# Minibinder edits against ribosomal RNA small subunit methyltransferase G

The target is bacterial ribosomal RNA small subunit methyltransferase G.

Target sequence: MKESIEEILYKGANEINVSLTLKEIELFKTYLMELKRWGSKTNITAIHDDLEIVIKHFIDSLSPLKYIPQDSSLLDIGSGGGFPGIPLKIANPSLDVTLLDSTLKKVNFQKHIIRLLRLNNIKALHGRAEDKDVHGKIGSTFDVVISRAFSGLGGFLSIGEPYLKRDGLLIAMRGREAKRELTDNEETLIHLRLAVVDIVEFYLPYLSEKRSLIVFSRQSS

Starting minibinder: MTIEEMIEEIYGIALFIDTTAEVVIELLESGEDKEEVQELIEFIEEFSDELDEEVKKLKKRLSQ

Co-folded model of the target and the binder:
């Protein structure tokens, strides 16, 4: 690959209608270096290649940005190495982000990245989203609840819905099976009184891997 | 690699050690999981080894 990481970041983000500033690109470069240095030793990610990290972690994480209003409170459940929450925070500094992960090593890394990048109004919490003590620790609901981590759509909906404000959005970052997952979870949607607002299918730049976003809101009646 | 860039590397490692130590302190105060504390102490050891390597590179560079 002849293109620099800066060029790949800039062009890749533009393909999903996100214009990164030079300062934001520098933050992503620092984040990339830390993922490469520490990622395998802390089990944060199995991806070690620069291009794959940029596309599969950074660019992928930015895909839901258009649905996230300015000044939103955002909960990222199962945030791992900080995805999608930290990339979204970099690209939209007005967000108030809570990262939640059950793996202490991942939370420790998230705290490091937050400090290293000097990000404000973002915090990393250790715990399982379904636990009552975690609900108490968080003590609030969110404008956006997002996750990339869940193996099943139904689990995400059930665990995430209690954290959602009345007018908030749940955003599920999925692969190629989004429509089947919706069909399979029709009763869960009815039970939780959630409605599908949008389904977006796209291919990741450079790597041409298929991704989907499913956006849910609470039913108005 | 510039001297500034080498110092930035050292800063990042030192910051990670500090962050990890803070997490260890929080675990001990909240009734720690012994296994998690030991795991984080092992990370601090690894970060310290990396820090030592980077400091040695910088000292060598400054002696030239």
């Amino acid at each position: 690959m002849k293109e620099s990481i800066e060029e790949i970041l800039y062009k890749g983000a533009n393909e999903i209608n996100v214009s990164l500033t030079l300062k934001e690109i520098e933050l992503f470069k620092t984040y990339l270096m830390e993922l490469k240095r520490w990622g395998s030793k802390t089990n944060i990610t199995a991806i070690h290649d620069d291009l794959e990290i940029v596309i599969k972690h950074f660019i992928d994480s930015l895909s839901p940005l258009k649905y996230i209003p300015q000044d939103s409170s955002l909960l990222d459940i199962g945030s791992g190495g900080g995805f999608p929450g930290i990339p979204l925070k970099i690209a939209n500094p007005s967000l108030d982000v809570t990262l939640l992960d059950s793996t202490l090593k991942k939370v420790n890394f998230q705290k490091h990245i937050i400090r290293l990048l000097r990000l404000n109004n973002i915090k990393a919490l250790h715990g399982r989203a379904e636990d009552k003590d975690v609900h108490g620790k968080i003590g609030s609901t969110f404008d956006v609840v997002i996750s990339r981590a869940f193996s099943g759509l139904g689990g995400f909906l059930s665990i995430g819905e209690p954290y959602l404000k009345r007018d908030g959005l749940l955003i599920a970052m999925r692969g190629r099976e989004a429509k089947r997952e919706l069909t399979d979870n029709e009763e869960t949607l009815i039970h939780l009184r959630l409605a599908v607002v949008d389904i977006v299918e796209f291919y990741l730049p450079y790597l041409s891997e298929k991704r989907s976003l499913i956006v849910f809101s609470r039913q108005s009646s | 690699m510039t001297i500034e860039e080498m110092i930035e590397e050292i800063y990042g490692i030192a910051l990670f050690i500090d962050t990890t130590a803070e997490v260890v302190i929080e675990l001990l105060e909240s009734g720690e999981d012994k296994e998690e504390v030991q795991e984080l102490i092992e990370f601090i050891e690894e970060f310290s080894d990396e820090l030592d390597e980077e400091v040695k590179k910088l000292k060598k560079r400054l002696s030239q």

All structures and binding effects described here are computed predictions, and none has been measured.

## Design 1: I13Q, F16W, T19Q

Predicted affinity class for I13Q, F16W and T19Q: severely compromised relative to the starting binder, which remains the template (the best design so far).

All three positions lie in the binder's first helix. In the template, I13 rests against target W38, F16 nestles among target W38, N108, F109 and H112, and T19 lies against target K111 while hydrogen-bonding to R115. The variant has no reliably modelled placement, so its contacts are unknown. A polar residue beside W38 and a larger ring in an enclosed site are both plausible liabilities, but the edits cannot be separated.

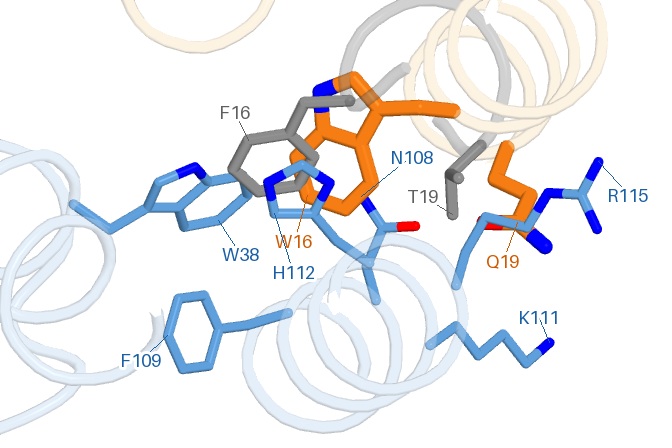
F16W and T19Q near target W38, N108, F109, K111, H112 and R115, with old side chains in gray, new ones in orange and target residues in blue. Here and below, any dashes link polar atoms that lie close in one sampled model; the discussion ignores those that don't recur across predictions.

## Design 2: I13W, L15Y

Let's talk about I13W and L15Y. Together they are predicted to hurt binding badly, and the template stays.

Binder I13 normally meets target W38, while L15 lies along target R115 and L116. Both edits put a large, rigid ring where a smaller aliphatic side chain fits. Crowding could keep the first helix from seating, although the model finds no dependable arrangement in which to check this.

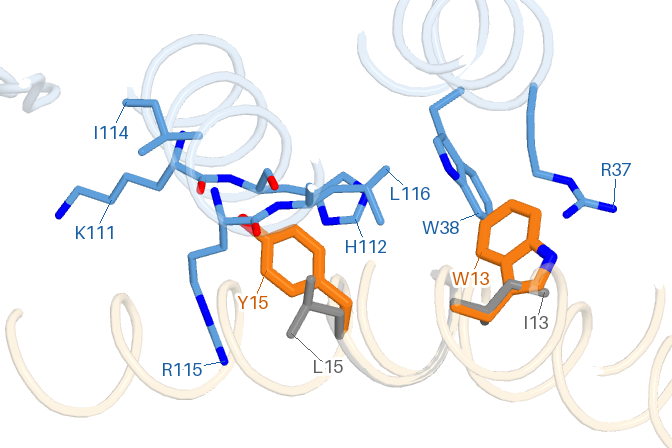
I13W and L15Y, with the variant laid onto the template's pose near target W38, R115 and L116.

## Design 3: G12H, V23Y, E46Q

The complex between the target and the G12H, V23Y, E46Q variant is predicted to be about as tight as the template's, so these edits are not kept.

In the first helix, G12 only grazes target H112 and L116, whereas histidine reaches L116 properly. Y23 extends valine's contact with target L104 to V107, N108 and K111. In the second helix, Q46 gives up glutamate's salt bridge to target K41. Elsewhere, binder E22 pairs with target R115 and binder L27 leaves L104. Gains and losses may cancel; covering more surface brings no net benefit here.

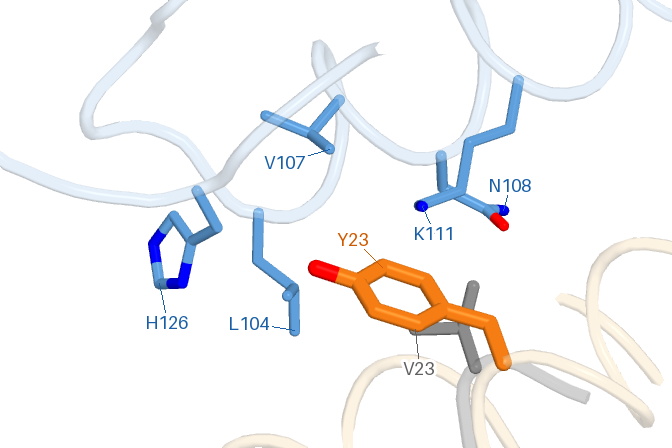
V23Y beside target L104, V107, N108 and K111.

## Design 4: E9Q, T20G, E39D

Relative to the template, E9Q, T20G and E39D make the predicted interaction much weaker, and they are dropped.

Neutral Q9 loses the salt bridge to target R37. Binder T20 both touches and hydrogen-bonds to target N108, while glycine offers only a backbone hydrogen bond and tends to destabilize helices. D39 keeps its charge but, being shorter than glutamate, scarcely reaches target K105. Binder E50 also slips off target W38. New contacts from binder L15 to target H112 and binder F47 to target K41 evidently do not compensate.

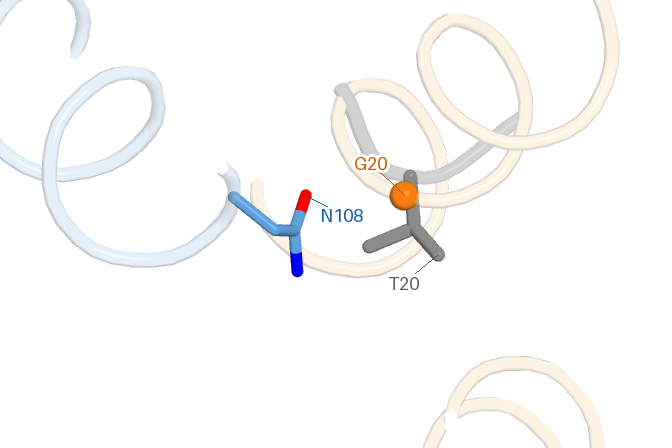
T20G opposite target N108.

## Design 5: E9I, E36Y, E50A

The short version for E9I, E36Y and E50A: likely much worse binding, leaving the template unchanged.

Binder E9 and E50 reach target R37 from different helices, and this design removes both salt bridges. A50 still touches target W38, and Y36 contacts target L104 as glutamate did. Binder E22 gains a bridge to target R115. Withdrawing so much negative charge from around R37 is a reasonable explanation, though it does not show that each acid is needed individually.

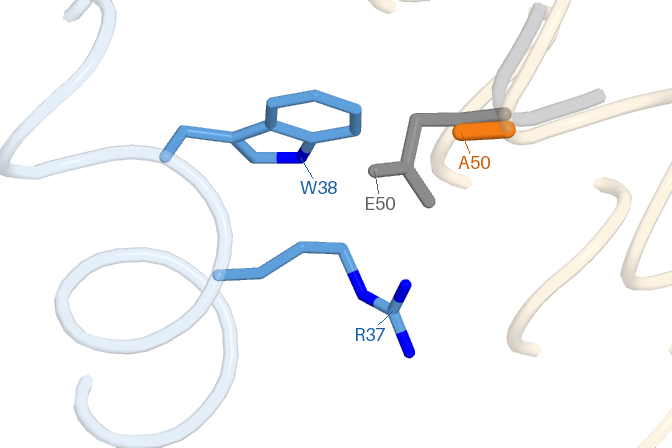
E50A near target R37 and W38.

## Design 6: L40N, F43D

Predicted affinity class for L40N and F43D: heavily compromised. Neither edit enters the template.

In the second helix, L40 covers target L104 and N108, and F43 lies against target T42 and K105. N40 hardly engages either of leucine's partners, while D43 trades the ring's contacts for a salt bridge to K105. Binder T20 also loses its close fit against N108, and binder E36 leaves L104. The new charge pair apparently cannot repay the loss of nonpolar contact across this patch.

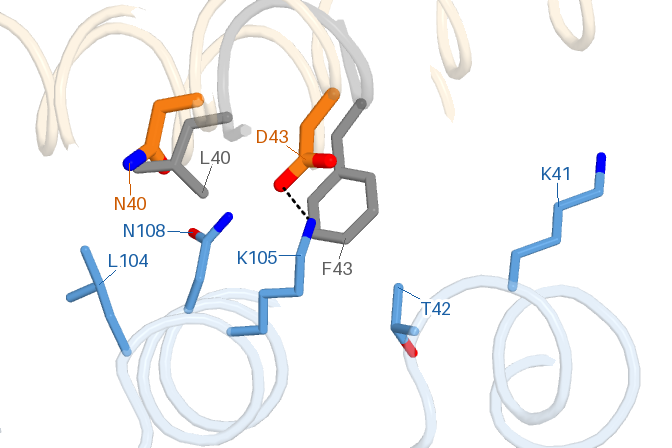
L40N and F43D facing target T42, L104, K105 and N108.

## Design 7: E36L, F43Y

Let's talk about E36L and F43Y. The pair is predicted to hurt binding, so the template holds.

Binder L36 touches target L104, as E36 does. Y43 retains phenylalanine's contacts with target T42 and K105 and adds a hydrogen bond to the T42 backbone, while binder L15 picks up target H112. These contacts do not explain the decline. Removing an acid opposite a basic surface could matter, as could the cost of taking a hydroxyl out of water.

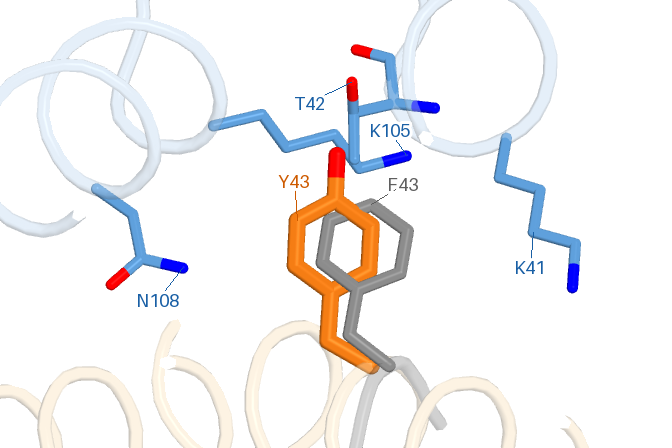
F43Y next to target T42 and K105.

## Design 8: I13M, E22Y

The complex between the target and the I13M, E22Y variant is expected to be less tight than the template's, and the variant is set aside.

Binder M13 keeps the contact with target W38 and extends to R37. E22 only brushes target R115, and Y22 finds no lasting partner. Binder L15 again gains target H112. No lost contact accounts for the result, although methionine's flexibility or the missing negative charge near R115 might contribute.

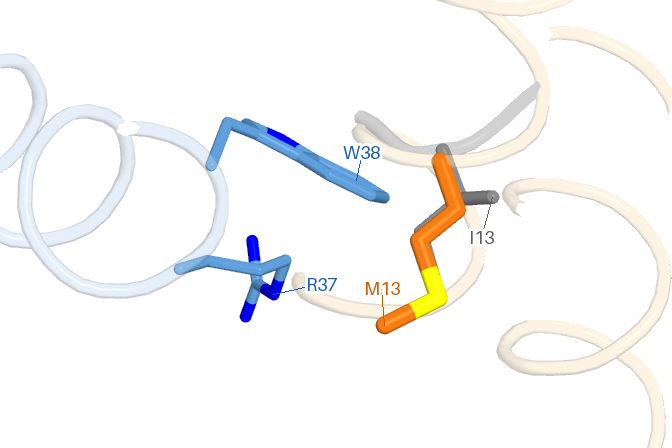
I13M alongside target R37 and W38.

## Design 9: G12H, D18Y, F43Q

Relative to the template, G12H, D18Y and F43Q make the predicted interaction neither clearly stronger nor weaker. They are not carried forward.

Binder H12 touches target L116 and hydrogen-bonds to target E34, adding contacts that glycine cannot make. Y18 lies against target R115 in place of aspartate's salt bridge, and binder E22 takes up a bridge to that arginine. Q43 keeps target K105 but loses T42, while binder V23 and L27 both leave target L104. The even result suggests that position 43 can do without a ring and that R115 accepts an alternative acidic partner.

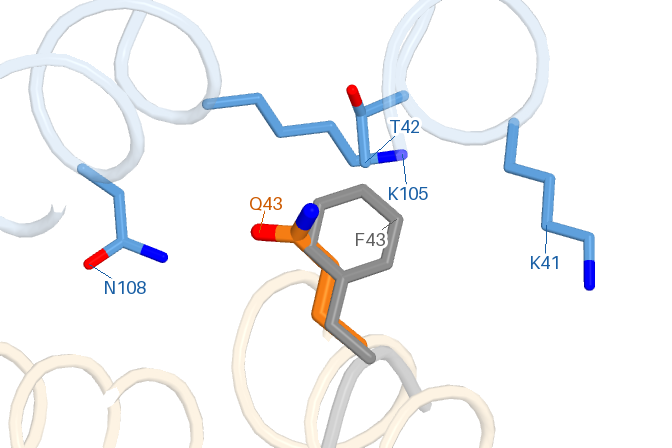
F43Q near target T42 and K105.

## Design 10: E9D, F16K, E39K

The short version for E9D, F16K and E39K: binding is likely far worse, and the template stands.

The variant cannot be placed on the target with confidence, so the explanation rests on the template's contacts. D9 shortens an acid that pairs with target R37. K16 introduces a charge into the largely aromatic site formed by target W38, F109 and H112. K39 turns a salt bridge with target K105 into a potential repulsion. Either lysine could be costly.

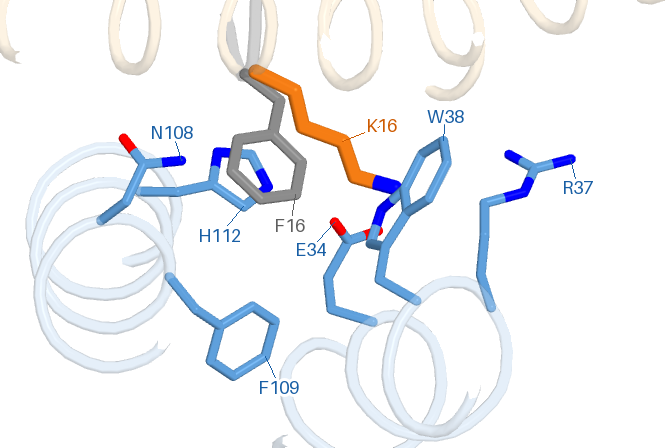
F16K, with the variant laid onto the template's pose near target W38, N108, F109 and H112.

## Design 11: E26L, F43L

Predicted affinity class for E26L and F43L: sharply compromised. The template is retained.

Binder E26 forms a salt bridge with target K111 that leucine cannot make. F43L puts a smaller, still nonpolar side chain at the position facing target T42 and K105. No trustworthy complex emerges, and this design alone cannot tell whether the loss comes from one edit or their combination.

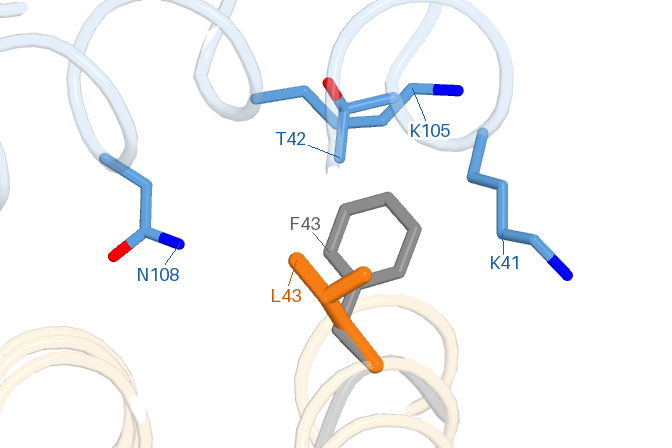
F43L, with the variant laid onto the template's pose near target T42 and K105.

## Design 12: I13L, F16V

Let's talk about I13L and F16V. They are predicted to hurt binding greatly and are discarded.

Binder L13 contacts target R37 instead of W38. V16 still reaches target W38 and H112 but loses N108 and F109. The second helix adjusts as well: F43 gains target W38, F47 gains target K41, and E50 loses W38. Both edits preserve nonpolar character, so shape probably matters here, with valine too small to fill phenylalanine's place.

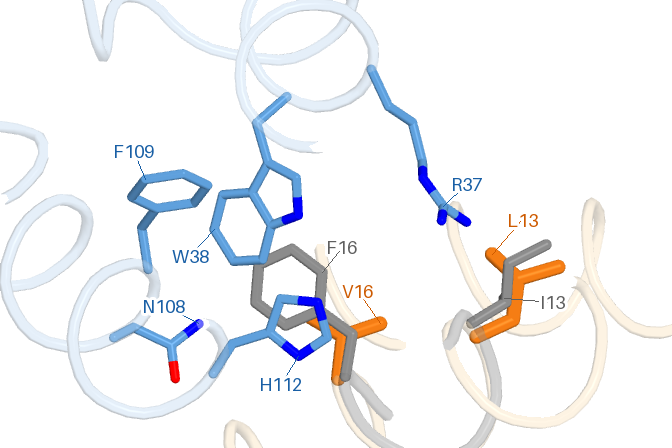
I13L and F16V among target R37, W38, N108, F109 and H112.

## Design 13: F43L, F47M

The complex between the target and the F43L, F47M variant is predicted to be tighter than the template's. This design becomes the template.

Binder L43 keeps the contact with target T42 and gives up K105. M47 meets target W38, as phenylalanine did. No contact is added, so the gain has no obvious explanation, though less bulky side chains may let the second helix settle more comfortably. Because F43L also appears in design 11, suspicion there shifts toward E26L and its lost bridge to target K111, with the caveat that position 47 differs too.

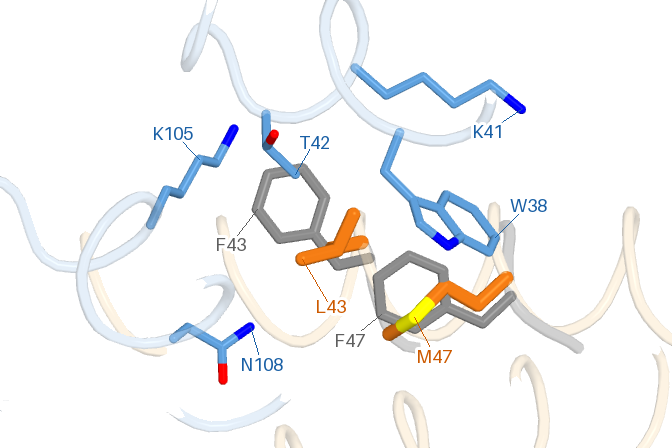
F43L and F47M facing target W38, T42 and K105.

## Design 14: E9V, L27N, M47L

Relative to the new template, E9V, L27N and M47L make the predicted interaction stronger. All three join L43 in the template.

Binder V9 surrenders the salt bridge to target R37, N27 preserves leucine's contact with target L104, and L47 stays against target W38. Other contacts shift: binder V23 gains target N108, binder L40 gains target K105, and binder E36 hydrogen-bonds to the L104 backbone, while binder F16 loses N108. A closer fit around L104 may explain the gain, but no single edit can be credited. The E9 bridge appears dispensable while binder E50 and E54 still serve R37.

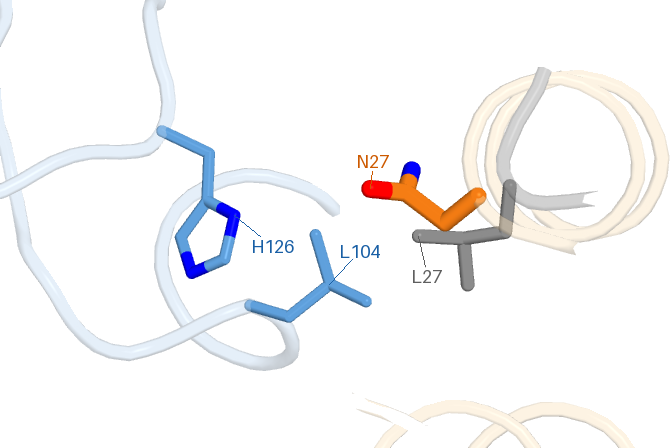
L27N beside target L104.

## Design 15: G12N, E22D, L43F

The short version for G12N, E22D and L43F: likely no appreciable change in binding, so the template stays.

Binder N12 makes firmer contact with target L116 than glycine does. D22 loses glutamate's faint contact with target R115. The restored F43 leans on target W38 rather than T42, and binder E36 gains a hydrogen bond to target H126. Phenylalanine seems acceptable at position 43 in this setting, which cautions against crediting the gain in design 13 to F43L alone.

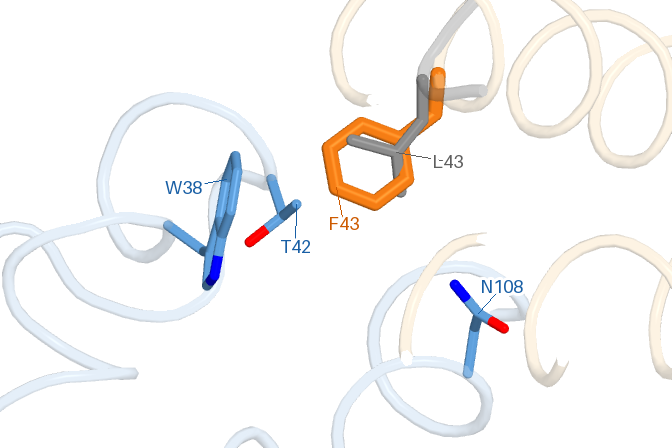
L43F near target W38 and T42.

## What this target wants from a binder

Design 14 is the best overall, with a confidently modelled interface and better predicted binding than the start. It carries E9V, L27N, F43L and F47L.

Final sequence: MTIEEMIEVIYGIALFIDTTAEVVIENLESGEDKEEVQELIELIEELSDELDEEVKKLKKRLSQ

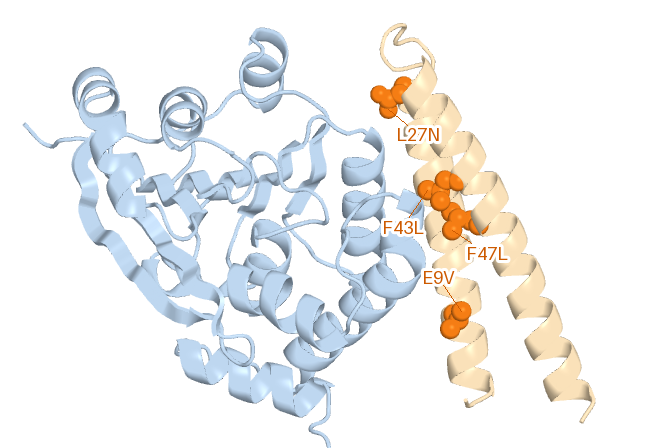
The whole final complex, with the target in pale blue, the binder in pale orange and side chains that differ from the start as orange spheres.

The predictions favor a closely fitted nonpolar center. Keep binder I13 against target W38 and binder F16 among target W38, F109 and H112: every design that changes either fares worse, though always with accompanying edits. Binder L15 covers target R115 and L116, and binder V23 and L40 cover target L104 and N108. Binder T19 and T20 supply compact hydrogen-bonding groups for target R115 and N108. Leucine suits binder positions 43 and 47, facing target T42 and W38, although 43 tolerates other residues in some combinations.

Around this center, the predictions favor acids opposite the target's basic side chains: binder E26 for K111, E39 for K105, D18 for R115, E50 for R37 and K41, and E54 for R37. Binder E36 is also worth keeping beside target L104. There appears to be more freedom at binder positions 9, 12 and 27.

The modelled results argue against resizing or charging position 16, adding bulky rings at 13 and 15, placing glycine at 20, making 40 and 43 polar together, shortening or reversing the acid at 39, and removing the acids at 9 and 50 at once. Extra contacts alone are a poor guide to predicted affinity, since several designs gain them without improving.